# Tuning an antibody Fv against a Streptomyces DUF5133 protein

The target is a DUF5133 domain-containing protein from Streptomyces: MITPQPQILRALLARYADARIMQFENDTAANRSVLDDIAYTLCVTTGTCGIEEALATADDFLAGQQRAARAPRLSAPDTTPVSPTLAA

The starting Fv, numbered sequentially along each chain: VH: QVQLVQSGAEVKKPGASVKVSCKAFGYTFSAAILHWVRQAPGQGLEWVGWIIAEIPLTNYAQKFQGRVTMTRDTSISTAYMELSRLRSDDTAVYYCARLPFFTERGDIWGQGTMVTVSS VL: DIQMTQSPSSVSASVGDRVTIACRASESIDGERNWYQQRPGKAPQLLIYAASNLASGVPSRFSGSGSGTDFTLTINSLQPEDFATYYCQQLSDKRVTFGGGTKLEIK

Backbone model:
């Protein structure tokens, strides 16, 4: 499994979206070739065998990165009122 | 109008290294995955590995792990394959190729580079 | 670790004949099953992608079928330009494997 940096994966997703728009607006062999190339690259980088699975896997990976970055940290003072959930 | 043009034939002695180049014309090099495939004289096709030009990620066939290095220079749309510690059974034509994935669009192959390893 | 067993290794046939070439994967795969043609002195060229689809520009006398571990290439009414070597291939996100090849010779 390849584990690309999140920034690179986001750039590939953005390029894929742009290529889809270009192909939809102008159905040419050149535009389809670019779309196909990006799709294959996304499949390889996500370890999947199809573009829909690749997109879903990329979204899950990036969502996991977002959750990890926002995880609470015990070192930061909390200015909110003390929550009853602290008893849990 | 898409082309892959490879460097010329090489003659090497056992133990040496060879570096083959593959230059892309007429398409977006940065998005593509480029494969390397070799064929010994009178033998079948053997996959060596691939490189993603935009993301310099590589994947090598197990047989070549530790002896092959694939690199690229996106400013000149060129990929490279270097094979080290050459042996006589590395004598082959080496191809670079863009292989399509679930698409009717044709594959694109370089013309091949003959690498001869002899003492 | 997928192995591709291709049979026969060679076939002798005449113009107009029908030829079938078989390929077996060592395990069922979720990747693409392809066929390539290679004429002497030339690079390979895609014929069939995803088991049964003709690549652009390939004549309708070529057909592919099969799923799971077994797939075939059939050439109906051989033409002089069809005498070449044929390779099956598995192509996935992680691996590329070719069969050993089938040399199709004129009888």
């Amino acid at each position: 499994m390849i584990t690309p940096q999140p920034q690179i994966l986001r750039a590939l997703l953005a390029r894929y979206a742009d290529a889809r728009i270009m192909q939809f607006e102008n159905d040419t062999a050149a535009n389809r070739s670019v779309l196909d190339d990006i799709a294959y690259t996304l499949c390889v980088t996500t370890g999947t065998c199809g573009i829909e699975e690749a997109l879903a896997t990329a979204d899950d990976f990036l969502a996991g990165q977002q959750r990890a970055a926002r995880a609470p940290r015990l070192s930061a003072p909390d200015t909110t009122p003390v929550s009853p959930t602290l008893a849990a | 109008q898409v082309q892959l043009v490879q460097s010329g034939a090489e003659v090497k002695k056992p133990g040496a290294s060879v570096k083959v180049s593959c230059k892309a014309f007429g398409y977006t090099f940065s998005a593509a995955i480029l494969h390397w495939v070799r064929q010994a004289p009178g033998q079948g096709l053997e996959w060596v590995g691939w490189i993603i030009a935009e993301i310099p990620l590589t994947n090598y066939a197990q047989k070549f792990q530790g002896r092959v290095t694939m690199t690229r220079d996106t400013s000149i749309s060129t990929a490279y394959m270097e094979l080290s510690r050459l042996r006589s059974d590395d004598t082959a034509v080496y191809y670079c190729a863009r292989l399509p994935f679930f698409t009717e669009r044709g594959d694109i192959w370089g013309q091949g580079t003959m690498v001869t390893v002899s003492s | 670790d997928i192995q591709m067993t291709q049979s026969p290794s060679s076939v002798s046939a005449s113009v107009g004949d029908r030829v079938t070439i078989a390929c077996r994967a060592s395990e069922s795969i979720d990747g693409e099953r392809n066929w390539y043609q290679q004429r002497p002195g030339k690079a390979p060229q895609l014929l069939i992608y995803a088991a049964s689809n003709l690549a652009s520009g390939v004549p309708s006398r070529f057909s592919g079928s099969g799923s799971g571990t077994d797939f075939t290439l059939t050439i109906n009414s051989l033409q002089p330009e069809d005498f070449a070597t044929y390779y099956c291939q598995q192509l996935s996100d992680k691996r590329v494997t070719f069969g050993g090849g089938t040399k199709l010779e004129i009888k």

Every structure and outcome here reflects a prediction of the interface, and none comes from a lab measurement.

## The target's central helix and N-terminus

The first mutant changes A to R at VH position 31 and A to Y at VH position 32. The prediction marks this pair as strongly affinity-reducing. In the starting design, our first template, VH A31 makes a backbone hydrogen bond to target T41, and VH A32 grazes target D37 and T41. The mutant cannot be placed reliably on the target. Two large side chains may not fit so close to the helix, though their effects can't be separated. Both alanines stay.

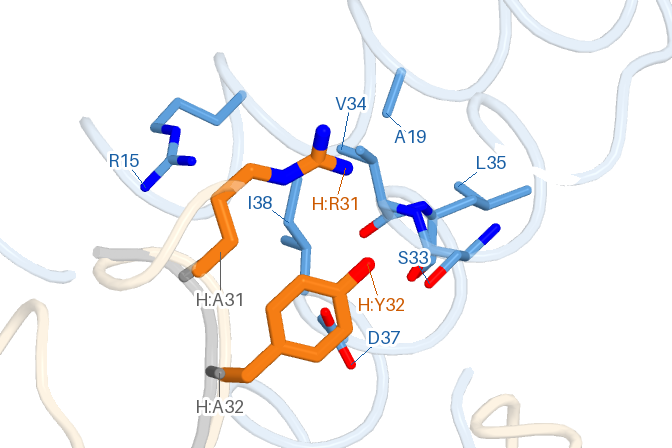
A to R at VH 31 and A to Y at VH 32, overlaid on the template's pose, with old side chains gray, new ones orange and target residues, including R15, D37 and I38, blue. In every panel, a dashed line is a polar contact in that particular model; the discussion ignores those that don't recur across predictions.

If K is changed to Q at VL position 94, the predicted verdict is better binding. The lysine has no consistent partner. The glutamine rests against target M1, I2 and V44 and hydrogen bonds to the backbone of I2, V44 and T45. A neutral amide both donates and accepts hydrogen bonds, which probably suits this exposed backbone. Nearby, VH N59 replaces VH W50 and L57 against target I2. This mutant becomes the template.

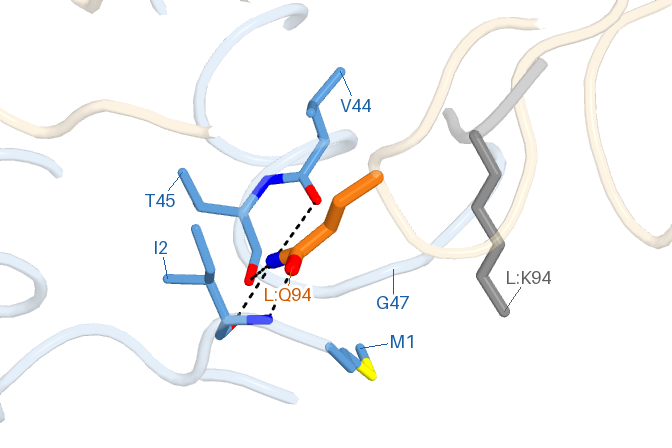
K to Q at VL 94, with target M1, I2, V44 and T45.

Next come A to Q at VH position 31 and Q to T at VL position 94. Between this mutant and the template, the template is the better predicted binder. VH Q31 keeps the backbone bond and reaches target I38, but VL T94 only brushes target I2. Threonine is probably too short to bridge the N-terminus and the helix end as glutamine does, although the VH change may also contribute. Neither is kept.

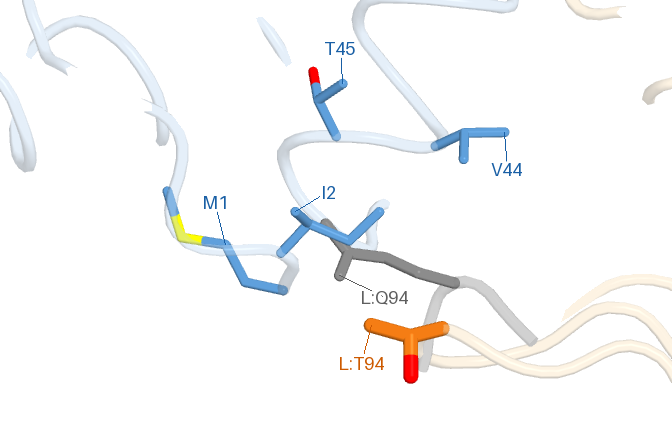
Q to T at VL 94, with target M1, I2, V44 and T45.

With I to N at VH position 52 and E to Q at VH position 54, the Fv is expected to associate far less readily than the template. VH I52 normally lies against target T41, and VH E54 forms a salt bridge with target R15. The mutant has no trustworthy pose. Giving up a hydrophobic contact and a charge pair together is a plausible cause, and the template stands.

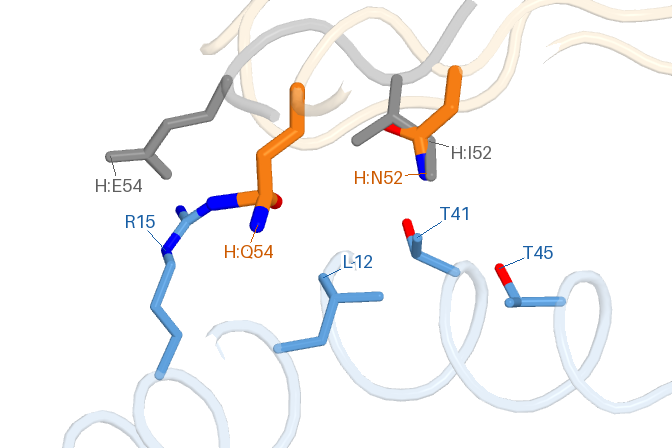
I to N at VH 52 and E to Q at VH 54, with target L12, R15, T41 and T45.

## CDR-H3 and CDR-H1 along the helices

According to the model, F to P at VH position 101 leaves binding about the same. The phenylalanine touches target Y40, C43 and C49, while the proline makes no lasting contact. New contacts elsewhere, VH A31 with target I38 and VL D93 with target M1, may compensate, or the ring may simply contribute little. The template keeps its phenylalanine.

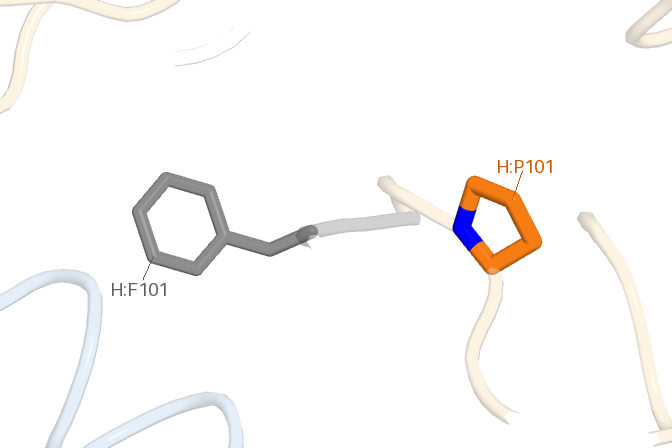
F to P at VH 101, with the template overlaid on the new pose and no target residue near enough to draw.

Think of R to K at VH position 105 as neutral for predicted binding. Both side chains form a salt bridge with target D37, and the lysine trades packing on that residue for a hydrogen bond to target S33. The two cations look interchangeable here, so the arginine stays.

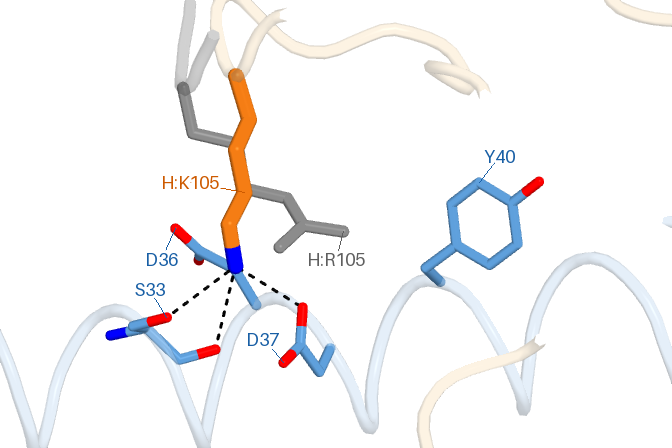
R to K at VH 105, with target S33, D36, D37 and Y40.

Pairing F to P at VH position 101 with R to A at VH position 105 comes out as affinity-neutral in the prediction. The proline keeps only target Y40 from the ring's contacts, and the alanine gives up the salt bridge to target D37. That bridge seems dispensable in this setting, perhaps because a charge pair must repay the cost of shedding water. The template is unchanged.

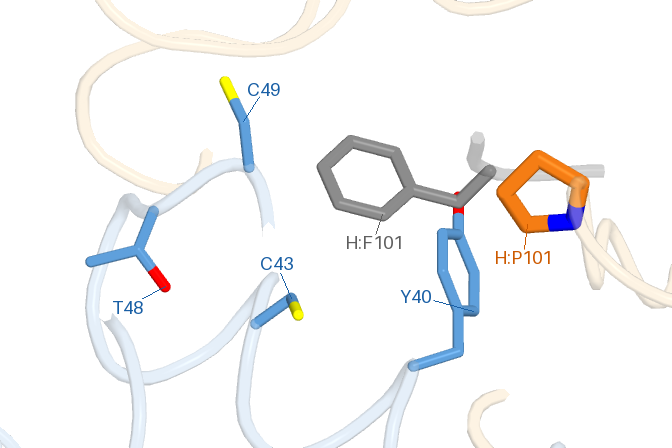
F to P at VH 101, with target Y40, C43, T48 and C49.

If you introduce S to T at VH position 30 and A to F at VH position 31, expect essentially no change in binding. VH T30 stays at the fringe, as the serine does. VH F31 keeps the backbone bond to target T41 and spreads over L12, R15 and I38. There is evidently room for a ring, but the added contact brings no net gain, and neither change is adopted.

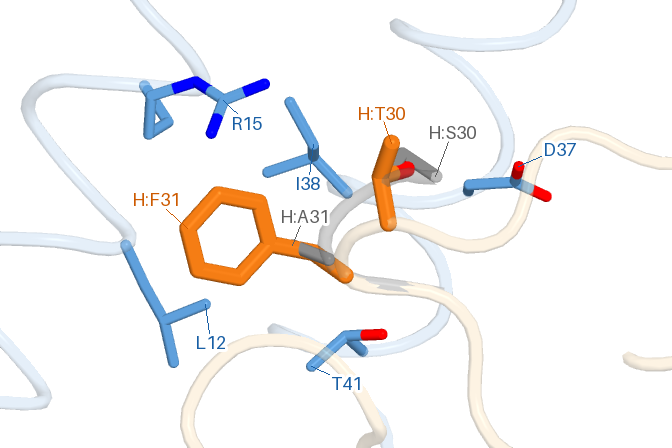
S to T at VH 30 and A to F at VH 31, with target L12, R15, D37, I38 and T41.

## Around target I2, I8 and Y40

This mutant combines N to G at VH position 59, F to D at VH position 102 and L to T at VL position 91. Of the two designs, the template is predicted to bind better. Each change gives up packing: VH 59 on target I2, VH 102 on target C49 and VL 91 on target V44. Smaller or more polar residues probably cover these nonpolar spots poorly, but no single change can be blamed. All are dropped.

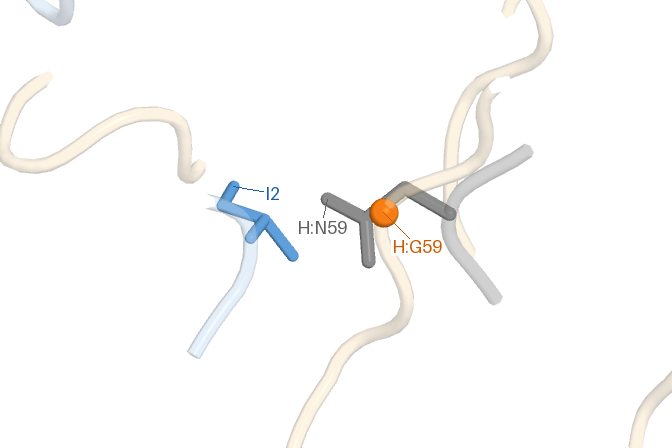
N to G at VH 59, with target I2.

Carrying F to Y at VH position 29, L to Y at VH position 57 and F to P at VH position 101, the Fv is predicted to associate more readily than the template. VH L57 only skims target P4, I8 and T45, whereas the tyrosine settles onto them, as a broad ring can on proline and aliphatic side chains. VH 29 has no stable contact either way, and VH P101 lies against target Y40. Position 57 is the likeliest contributor, but the pose shifts and that change is never tested alone. All three enter the template.

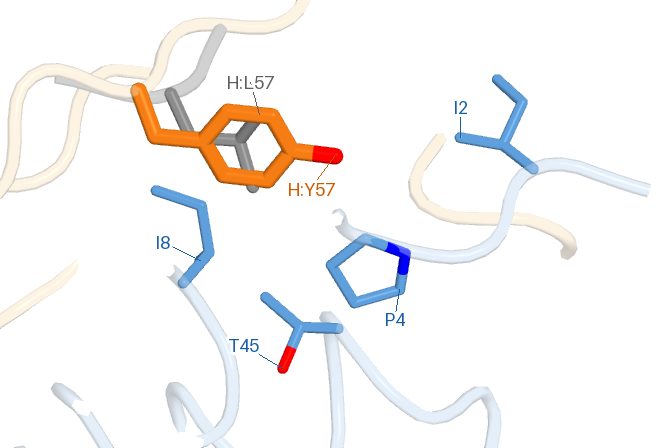
L to Y at VH 57, with target I2, P4, I8 and T45.

By the model's account, P to N at VH position 100 with R to A at VH position 105 sharply decreases binding. In the template, VH P100 lightly touches target Y40, while VH R105 engages target S33, D36 and D37. No dependable pose emerges for the mutant. Since an earlier template tolerates the alanine, suspicion falls on losing the proline, which may hold the loop in shape, although the arginine could matter more now. Neither change is kept.

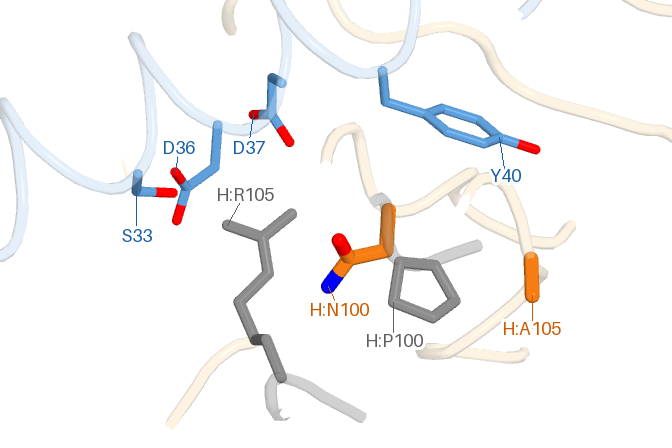
P to N at VH 100 and R to A at VH 105, overlaid on the template's pose, with target S33, D36, D37 and Y40.

Count Y to W at VH position 57 plus P to W at VH position 100 as a predicted downgrade. Locally, both look attractive: VH W57 adds target I2 to the tyrosine's contacts, and VH W100 covers target D36, D37 and Y40 and bonds to the D36 backbone. Elsewhere, though, VH I55 loses target A11, VH F102 loses target C43, and VL D93 loses its hydrogen bond to target I2. The bulky rings may gain their contacts at the expense of the wider fit. The template stands.

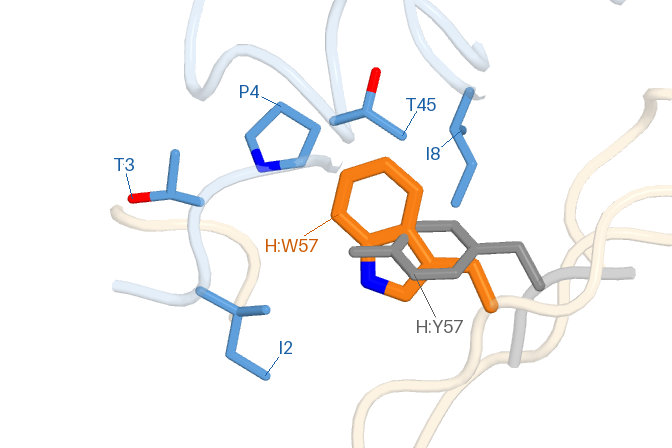
Y to W at VH 57, with target I2, P4, I8 and T45.

## Around target D37 and R15

The combination of R to S at VH position 98 and E to R at VH position 104 is predicted to be affinity-enhancing. The serine gives up a salt bridge to target D37, and the new arginine only grazes target D36, where the glutamate has no regular contact. Those contacts hardly explain a gain. However, VH P100 now sits against target D37 and VH T103 against D36, so the loop may seat better, perhaps helped by removing an acid near these aspartates. Both changes join the template.

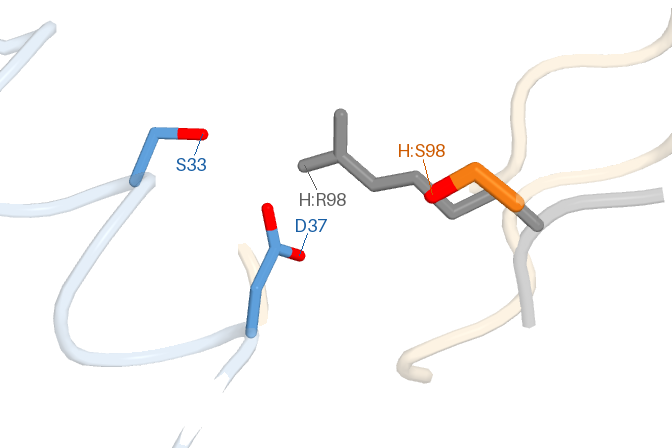
R to S at VH 98, with target S33 and D37.

If S to I at VH position 30 and L to V at VH position 99 go in together, the computed verdict is improved binding. The isoleucine fits against target R15 and V34, which the serine scarcely reaches, and neighboring VH Y27 gains hydrogen bonds to the backbone of target S33 and V34. VH 99 remains marginal at target Y40, so the added hydrophobic surface at VH 30 is the more plausible cause. Both are carried forward.

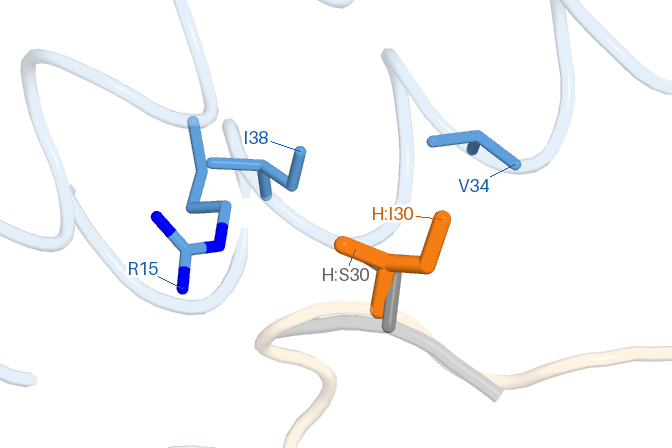
S to I at VH 30, with target R15, V34 and I38.

Now take A to L at VH position 32, I to Q at VH position 33 and I to L at VH position 55. The template is by far the better predicted binder. There, VH A32 abuts target D37, VH I33 covers target Y40, T41 and V44, and VH I55 meets target I8, A11 and L12. The mutant finds no convincing placement. Extra bulk, new polarity or altered branching could each disturb such a close fit, and none of the changes is kept.

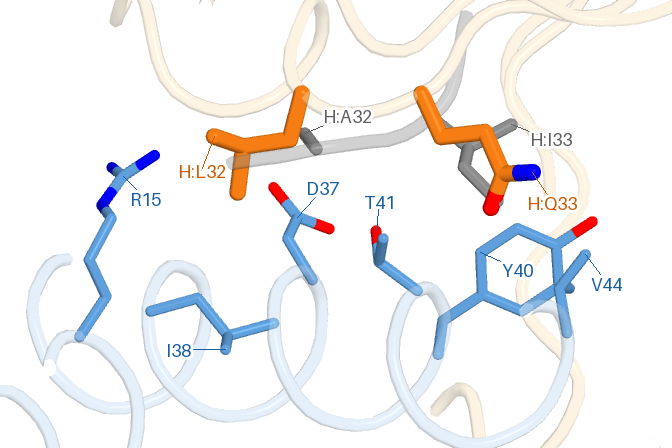
A to L at VH 32 and I to Q at VH 33, with target D37, Y40, T41 and V44.

In the model, A to F at VH position 31 with D to P at VL position 93 greatly decreases binding. VH F31 again reaches target L12, R15 and I38. VL D93 holds target M1 and I2, with a hydrogen bond to the I2 backbone, but the proline lies on target G47, T48 and C49 instead. The pose shifts, and CDR-H1 loses hydrogen bonds to target V34 and T41. An earlier template tolerates the phenylalanine, so the proline is the stronger suspect, though the ring now has VH I30 beside it. The template stays.

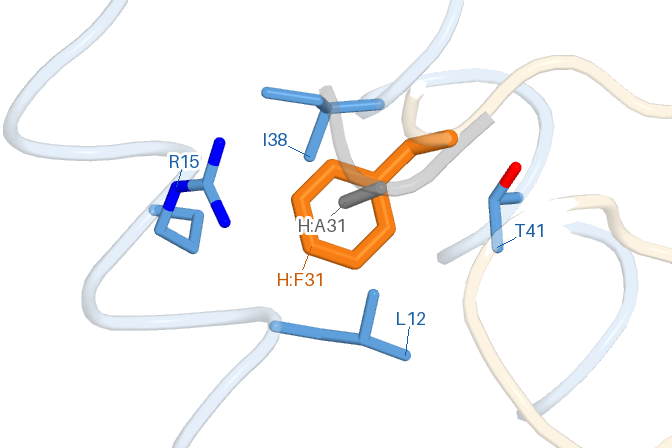
A to F at VH 31, with target L12, R15, I38 and T41.

## The whole interface

The best design carries VH Y29, I30, Y57, S98, V99, P101 and R104 with VL Q94, and is predicted to bind far better than the start: VH: QVQLVQSGAEVKKPGASVKVSCKAFGYTYIAAILHWVRQAPGQGLEWVGWIIAEIPYTNYAQKFQGRVTMTRDTSISTAYMELSRLRSDDTAVYYCASVPPFTRRGDIWGQGTMVTVSS VL: DIQMTQSPSSVSASVGDRVTIACRASESIDGERNWYQQRPGKAPQLLIYAASNLASGVPSRFSGSGSGTDFTLTINSLQPEDFATYYCQQLSDQRVTFGGGTKLEIK

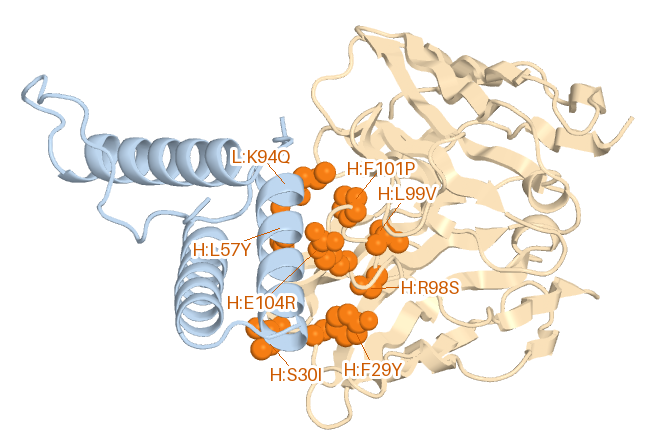
The final complex, with the target pale blue, the Fv pale orange and side chains that differ from the start as orange spheres.

The predictions favor a mostly hydrophobic center over target Y40, T41 and V44, supplied by VH I33, W50 and I52 and VL L91, with hydrogen bonds from VH H35 and the CDR-H1 backbone. Around it, they favor isoleucines at VH 30 and 55, an acid at VH 54 facing target R15, and tyrosines at VH 27 and 57. At the target's N-terminus, they favor polar residues that bond to backbone: VL D93 and especially VL Q94, the only gain traced to a single change.

Near target D36 and D37, the fit of CDR-H3 seems to matter more than any one salt bridge, and VH 101 and 105 tolerate some substitution. The cautions all come from combined changes: avoid enlarging VH A32, replacing VH P100, making the hydrophobic contacts polar or putting proline at VL 93. Extra contacts from a larger side chain do not by themselves mean better predicted binding.